Single changes in a minibinder against nucleoside 2-deoxyribosyltransferase

The target was nucleoside 2-deoxyribosyltransferase from Sphingobacterium.

Target sequence: MNKTQVTVYIAGPISGHDDLNRSAFKTMQDELESLGFHTLNPHEFCESIKSPNPSDPKYYRAGMITLASQATDIIFLDGWQYSAGAQLEHKAAALFGIGIHFSTEDLIRKYSNQ

Starting binder, the first baseline: MTKELKKHDKALDLLGEFLEANRDNRDVPGMKKQFEKKVAKNFSKEEQEALAELVDAIFERMAQ

Computed backbone of the complex, before any changes:
């Protein structure tokens, strides 16, 4: 599988952060896309939900369905270990056979093997 | 952890146990039916409806 067939779900803490951690998700997304990966950013695919509660179940449900149906790989941002939603996505990824990463270097290494 | 997250966590635990018990089973449509029965046994009808799309996505992935 080459990079154009790789879709990376970006997981990390959202609730409890000032800007819902948007800058960290965007920074990772920009880095991955500059390397040729497709990305799934929860702040983008959940945009239509528009709930005043950042812990609204609709966000978790949308994330889980998107992960299961679209992702080949998942990458975890700093602090994911303290996020119940991200911990659940970690468990799900392991069950779904989705590649689990904690750095862009891991993804580069995986897909640079020629 | 919210009630929604606990519901998903319980469903994933159930799935993990189910997949381990079925590690040699290649009949994905049959496995889906069996797992749906386990969900029906372990969740209310409202909860089953909320989980249905996720279950469909999981088993569609496994069929690929």
């Amino acid at each position: 599988m080459n990079k154009t067939q790789v879709t990376v779900y970006i997981a990390g803490p959202i609730s409890g952060h000032d800007d819902l951690n948007r800058s960290a998700f965007k920074t990772m997304q920009d880095e991955l896309e500059s390397l040729g990966f497709h990305t799934l950013n929860p702040h983008e695919f959940c945009e239509s939900i528009k709930s005043p509660n950042p812990s609204d179940p609709k966000y978790y449900r949308a994330g889980m369905i998107t992960l299961a149906s679209q992702a080949t790989d998942i990458i975890f941002l700093d602090g994911w270990q303290y996020s119940a939603g991200a911990q659940l996505e970690h468990k799900a990824a392991a069950l779904f056979g989705i590649g689990i990463h904690f750095s862009t270097e891991d993804l580069i290494r995986k897909y640079s093997n020629q | 952890m919210t009630k929604e997250l606990k519901k998903h966590d319980k469903a994933l635990d159930l799935l993990g146990e189910f997949l381990e018990a079925n590690r040699d089973n290649r009949d994905v449509p049959g496995m889906k039916k069996q797992f749906e029965k386990k969900v029906a046994k372990n969740f209310s009808k409202e909860e089953q409806e909320a989980l249905a799309e996720l279950v469909d996505a999981i088993f569609e992935r496994m069929a690929q």

Nothing described here was made or tested in a laboratory; the structures and the effects on binding were all computed.

1. The first change was p.Arg61Phe, in the binder's helix 3. The arginine side chain hydrogen-bonded to the backbone of the target's Leu67, Ala68 and Ala71, and it also lay against Ile98. Flagging p.Arg61Phe: probably far looser than the baseline, which stayed as it was. The model gave no trustworthy placement for this variant, so its new contacts could not be read. A likely reason is that phenylalanine's side chain cannot form hydrogen bonds.

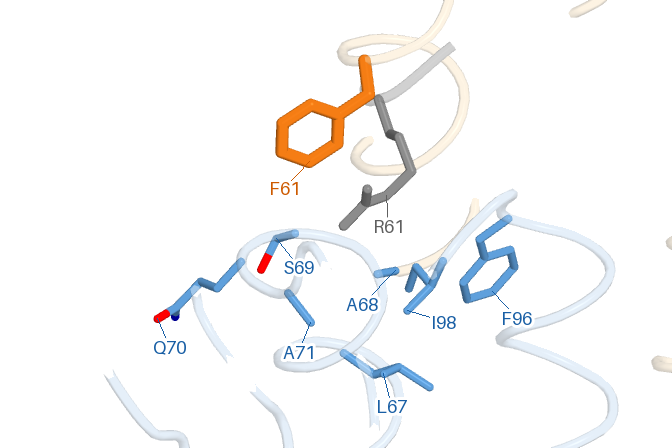
Close-up of p.Arg61Phe laid onto the earlier pose, with the old side chain gray, the new one orange and target residues, including Leu67, Ala68, Ala71 and Ile98, blue. Only one of the repeated predictions is pictured each time, with dashes for its possible hydrogen bonds; the description keeps to bonds found in a majority of the models.

2. Next came p.Ala57Met, also in helix 3. The alanine made only slight contact with the target's Ala68 and Ser69. Introducing p.Ala57Met into the binder was predicted to decrease its affinity for the target by a wide margin, and the baseline was kept. Again the modelled complex was too uncertain to show where the new side chain went. The alanine's sparse contacts did not explain so large a loss.

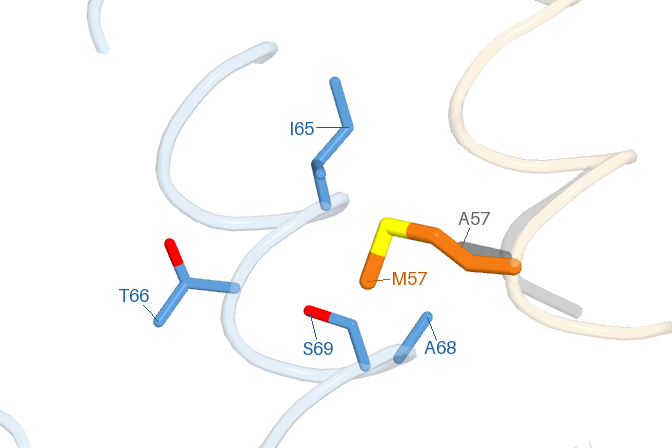
Close-up of p.Ala57Met laid onto the earlier pose, with the target's Ile65, Thr66, Ala68 and Ser69.

3. The third change, p.Leu5Met, was in helix 1 of the binder, where the leucine rested against the target's Tyr60 and Ala84. Versus the baseline, the p.Leu5Met variant was probably the stronger binder, and it became the new baseline. The methionine kept both contacts and added Gly85 and Leu88. Its longer, still apolar side chain probably covered more of this greasy patch.

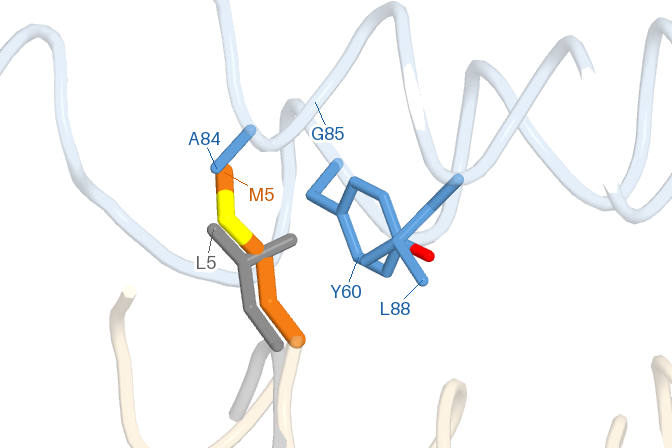
Close-up of p.Leu5Met with the target's Tyr60, Ala84, Gly85 and Leu88.

4. p.Asp13Ala was made further along helix 1. The aspartate formed a salt bridge with the target's Lys91. Against the baseline, the p.Asp13Ala variant lost heavily on predicted affinity, so the baseline did not change. No reliable arrangement of the two proteins came out of the model. Alanine carries no charge, so losing the attraction to Lys91 was the likely cause.

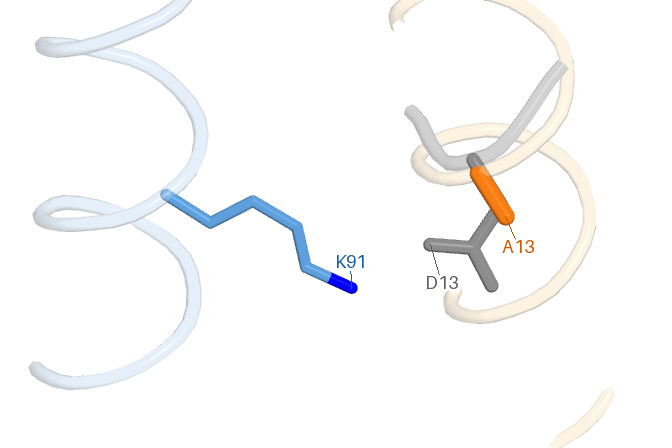
Close-up of p.Asp13Ala laid onto the earlier pose, with the target's Lys91.

5. p.Glu53Tyr was a helix 3 change at a residue that lay against the target's Ile65. The p.Glu53Tyr variant's affinity for the target was estimated to be close to that of the baseline, which was retained. The tyrosine touched Arg61, Met64 and Ile65 of the target, and the binder's own Arg61 gained contacts with Ala68 and Phe96. Meanwhile, His8 lost Met64, Leu12 lost Phe96 and Leu54 lost Ile65. The larger aromatic ring's gains were perhaps offset by those losses.

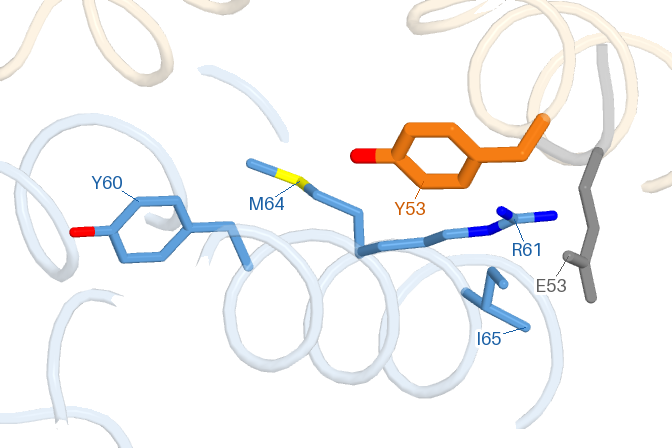
Close-up of p.Glu53Tyr with the target's Tyr60, Arg61, Met64 and Ile65.

6. p.Ala57Gly returned to position 57 in helix 3, where the alanine only grazed Ala68 and Ser69 of the target. With p.Ala57Gly introduced into the binder, binding to the target was predicted to weaken greatly, and the baseline stood. The variant's position on the target could not be modelled with confidence. Glycine is less favorable than alanine in helices, which may have contributed, but the contacts themselves did not account for the size of the loss.

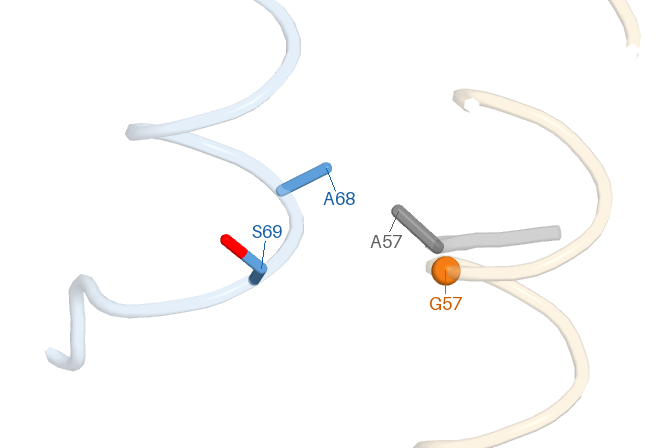
Close-up of p.Ala57Gly laid onto the earlier pose, with the target's Ala68 and Ser69.

7. p.Met5Tyr was tried in helix 1, replacing the methionine that touched the target's Tyr60, Ala84, Gly85 and Leu88. Flagging p.Met5Tyr: probably looser than the baseline, which was left alone. The tyrosine still met Tyr60, Ala84 and Leu88 but not Gly85. Elsewhere, His8 gained Leu88, while Asp9 lost Leu88 and Leu54 lost Ile65. The bulkier, more rigid ring perhaps fitted this patch less well than methionine.

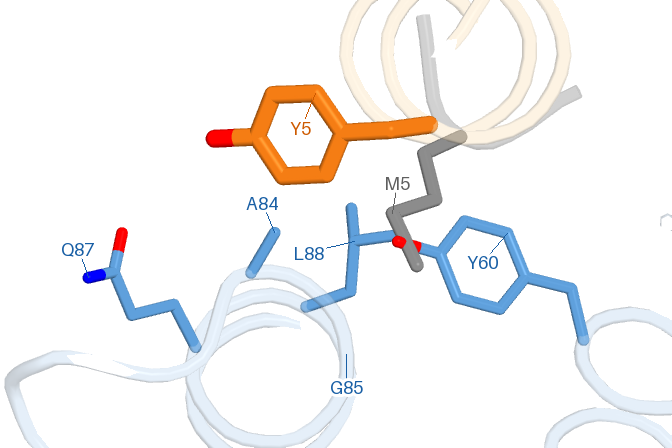
Close-up of p.Met5Tyr with the target's Tyr60, Ala84, Gly85, Gln87 and Leu88.

8. The following change, p.Asp9Val, was in the same helix. The aspartate touched the target's Leu88 and formed a salt bridge with Lys91. Introducing p.Asp9Val into the binder was predicted to decrease its affinity for the target severely, and the baseline remained in place. The valine made only marginal contact with Leu88. His8 and Leu12 both picked up Leu88, though His8 gave up Met64. Uncharged valine could not replace the salt bridge, the likeliest source of the loss.

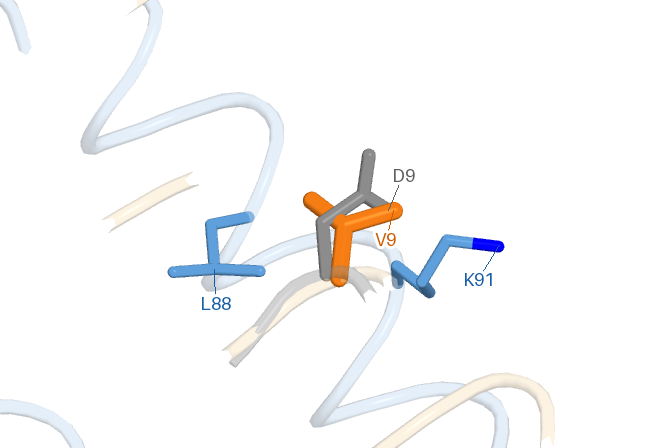
Close-up of p.Asp9Val with the target's Leu88 and Lys91.

9. p.Phe18Leu lay in helix 1 at a position with no lasting contact with the target. Versus the baseline, the p.Phe18Leu variant was probably much the stronger binder, and it was carried forward. The leucine did not touch the target either, but nearby Leu15 of the binder gained contact with Phe96. The smaller side chain may have acted indirectly, through the binder's own packing; the contacts alone did not settle it.

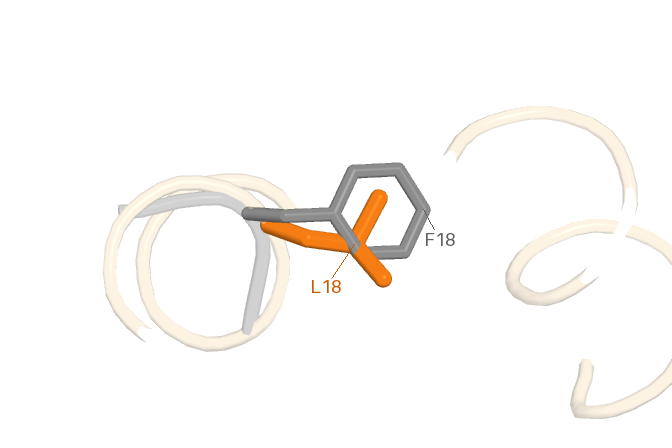
Close-up of p.Phe18Leu, with no target residue near enough to be drawn.

10. p.His8Tyr replaced a helix 1 histidine that contacted the target's Tyr60, Arg61 and Met64. Against the baseline, the p.His8Tyr variant won on predicted affinity and became the new baseline. The tyrosine held all three contacts and added Leu88, which Leu12 also gained. In exchange, Glu4 lost its salt bridge with the target's Arg61, Asp9 lost Leu88 and Leu15 lost Leu95. The larger aromatic side chain probably offered more surface to this mixed patch.

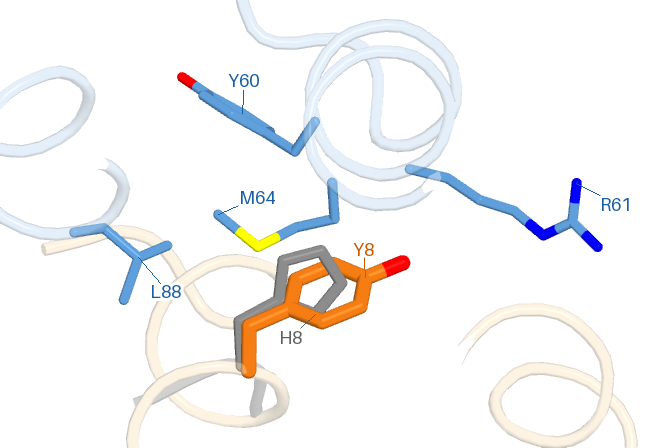
Close-up of p.His8Tyr with the target's Tyr60, Arg61, Met64 and Leu88.

11. p.Leu54Gln was a change in helix 3, where the leucine sat against the target's Met64 and Ile65. The p.Leu54Gln variant's affinity for the target was estimated to be far lower than that of the baseline, which was kept. The model could not settle on a dependable complex. Glutamine's polar side chain was probably a poor partner for two apolar neighbors.

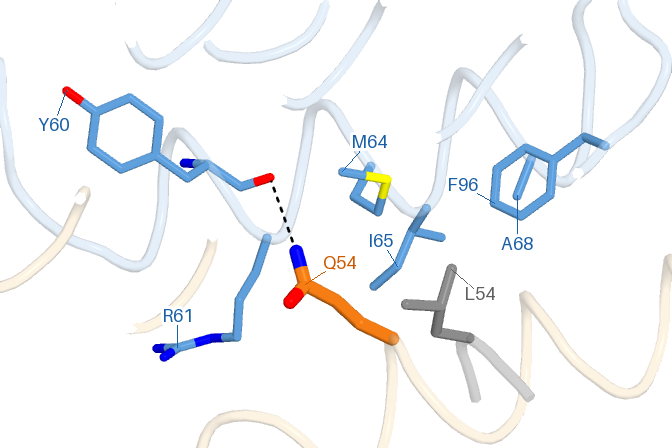
Close-up of p.Leu54Gln with the target's Tyr60, Arg61, Met64, Ile65, Ala68 and Phe96.

12. p.Ala57Lys brought a long, charged side chain to position 57, where alanine had only light contact with Ala68 and Ser69 of the target. With p.Ala57Lys introduced into the binder, binding to the target was predicted to stay about the same, and the baseline was not replaced. The lysine rested on Ser69. That modest contact apparently brought no net benefit.

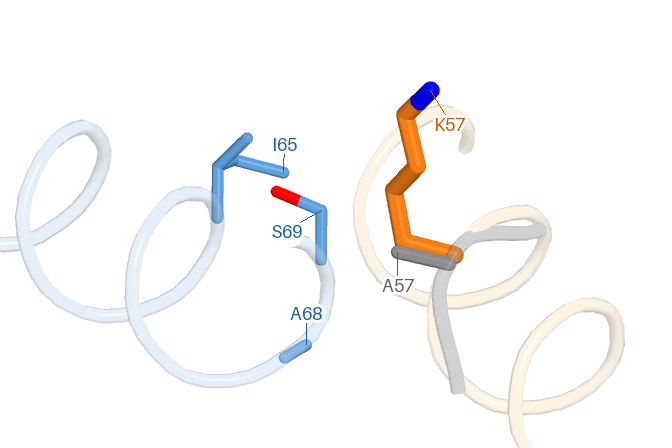
Close-up of p.Ala57Lys with the target's Ile65, Ala68 and Ser69.

13. p.Ala50Glu was placed near the start of helix 3, where the alanine just brushed the target's Arg61. Flagging p.Ala50Glu: probably indistinguishable from the baseline, which was retained. The glutamate had no lasting contact with the target. Despite its charge being opposite to that of Arg61, no salt bridge appeared, consistent with the flat result.

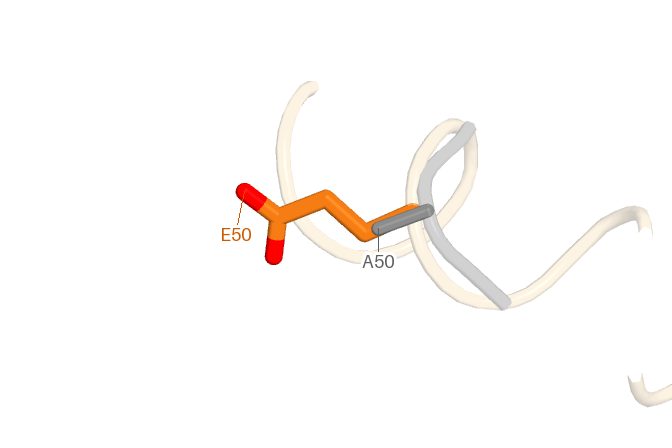
Close-up of p.Ala50Glu, with no target residue near enough to be drawn.

14. p.Leu19Asp was made late in helix 1, at a leucine that lay against the target's Leu95. Introducing p.Leu19Asp into the binder was predicted to decrease its affinity for the target drastically, so the baseline held. The aspartate touched nothing on the target for long. Asp9 gained Leu88, but Glu4 lost Tyr60, and Tyr8 lost both Tyr60 and Met64. A charged group was probably unsuited to a place beside apolar Leu95.

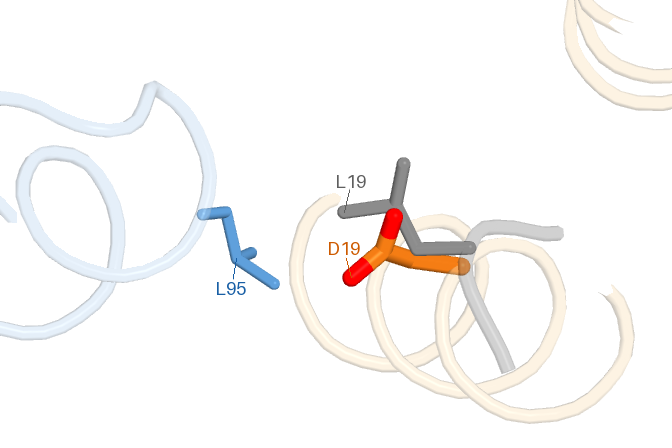
Close-up of p.Leu19Asp with the target's Leu95.

15. p.Ala57Leu tested a larger apolar residue in place of the helix 3 alanine that skimmed the target's Ala68 and Ser69. Versus the baseline, the p.Ala57Leu variant was probably an equally good binder, and the baseline was kept. The leucine reached Ile65 and Ser69. This added contact did not translate into a predicted gain, and the contacts did not show why.

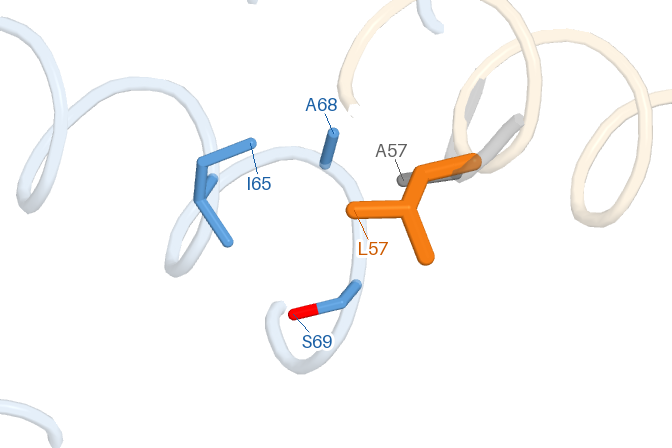
Close-up of p.Ala57Leu with the target's Ile65, Ala68 and Ser69.

16. p.Leu12Asn altered a helix 1 leucine in contact with five target residues: Leu88, Lys91, Ala92, Leu95 and Phe96. Against the baseline, the p.Leu12Asn variant lost on predicted affinity by a wide margin, and the baseline was unchanged. Its pose was too doubtful to yield contacts. Polar asparagine was probably a poor substitute for leucine in a largely apolar pocket.

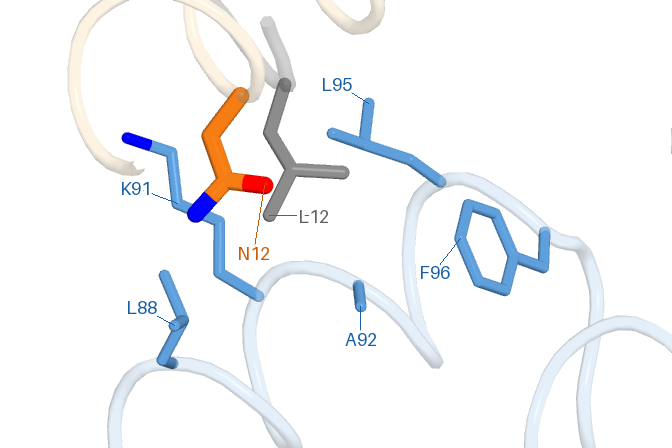
Close-up of p.Leu12Asn laid onto the earlier pose, with the target's Leu88, Lys91, Ala92, Leu95 and Phe96.

17. p.Met5Leu put the original leucine back in helix 1, in place of the methionine that touched the target's Tyr60, Ala84, Gly85 and Leu88. The p.Met5Leu variant's affinity for the target was estimated to be close to that of the baseline, which kept its methionine. The leucine met only Tyr60 and Ala84. With Leu18 and Tyr8 now present, the extra contacts of methionine seemed to matter less than before.

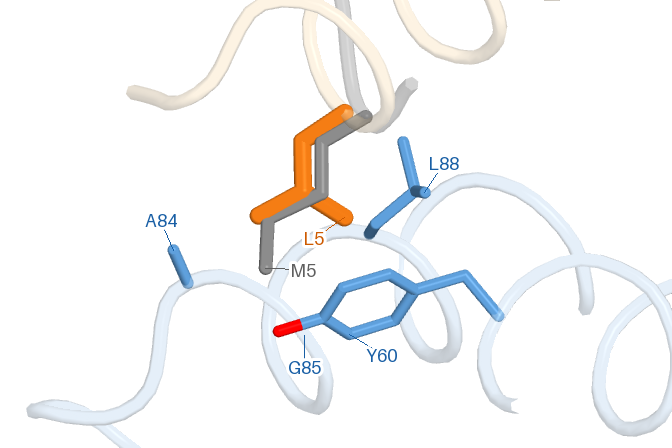
Close-up of p.Met5Leu with the target's Tyr60, Ala84, Gly85 and Leu88.

18. p.Leu15Arg changed a helix 1 leucine that pressed against the target's Phe96. With p.Leu15Arg introduced into the binder, binding to the target was predicted to weaken greatly, and the baseline was kept. The model found no convincing way to seat the variant. A long, positively charged side chain was probably a poor match for apolar Phe96, with Lys91 also nearby.

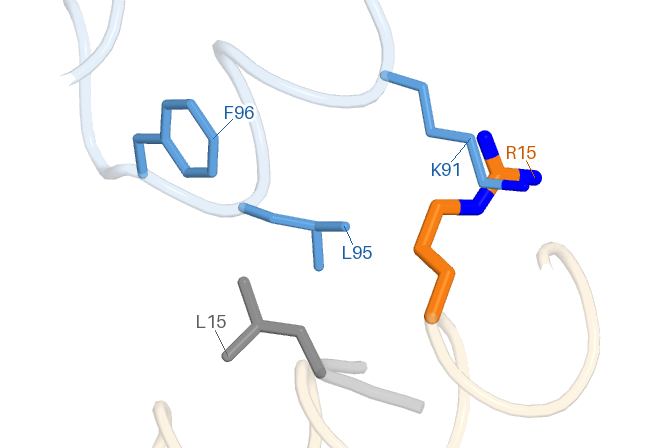
Close-up of p.Leu15Arg laid onto the earlier pose, with the target's Lys91, Leu95 and Phe96.

The best design overall therefore combined p.Leu5Met, p.Phe18Leu and p.His8Tyr, and it was predicted to bind far more strongly than the starting binder.

Final binder: MTKEMKKYDKALDLLGELLEANRDNRDVPGMKKQFEKKVAKNFSKEEQEALAELVDAIFERMAQ

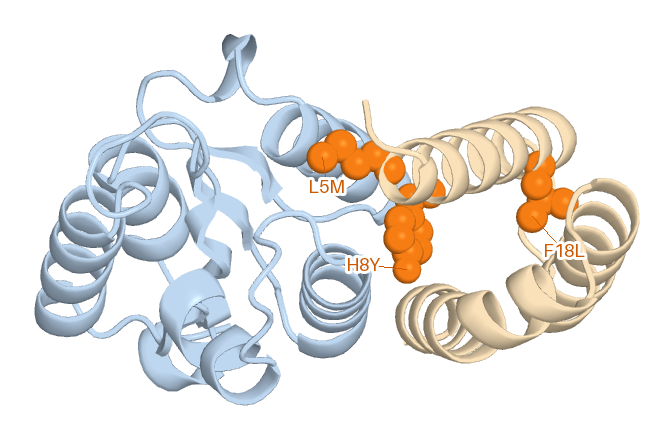
The whole final complex, with the target pale blue, the binder pale orange and the side chains that differ from the start shown as orange spheres.

What this target wants from a binder, as far as the predictions went, was an apolar stripe flanked by well-placed charges. On helix 1, they favored leucine at positions 12, 15 and 19, facing Leu88, Leu95 and Phe96 of the target; the polar or charged replacements tried there were all predicted to be costly. Aspartates at 9 and 13 suited the target's Lys91, and neither uncharged replacement was tolerated. Tyrosine was favored over histidine at 8. At 5, methionine beat leucine early but only matched it later, while tyrosine was worse.

On helix 3, the predictions favored leucine at 54, against Met64 and Ile65, and arginine at 61, bonded to the target's backbone. Positions 50 and 53 tolerated the one change tried at each. Position 57 called for caution: methionine and glycine were predicted to do badly, lysine and leucine made little difference, and the two pairs were tried on different baselines. Leucine at 18 helped without touching the target, a reminder that residues outside the interface can matter too.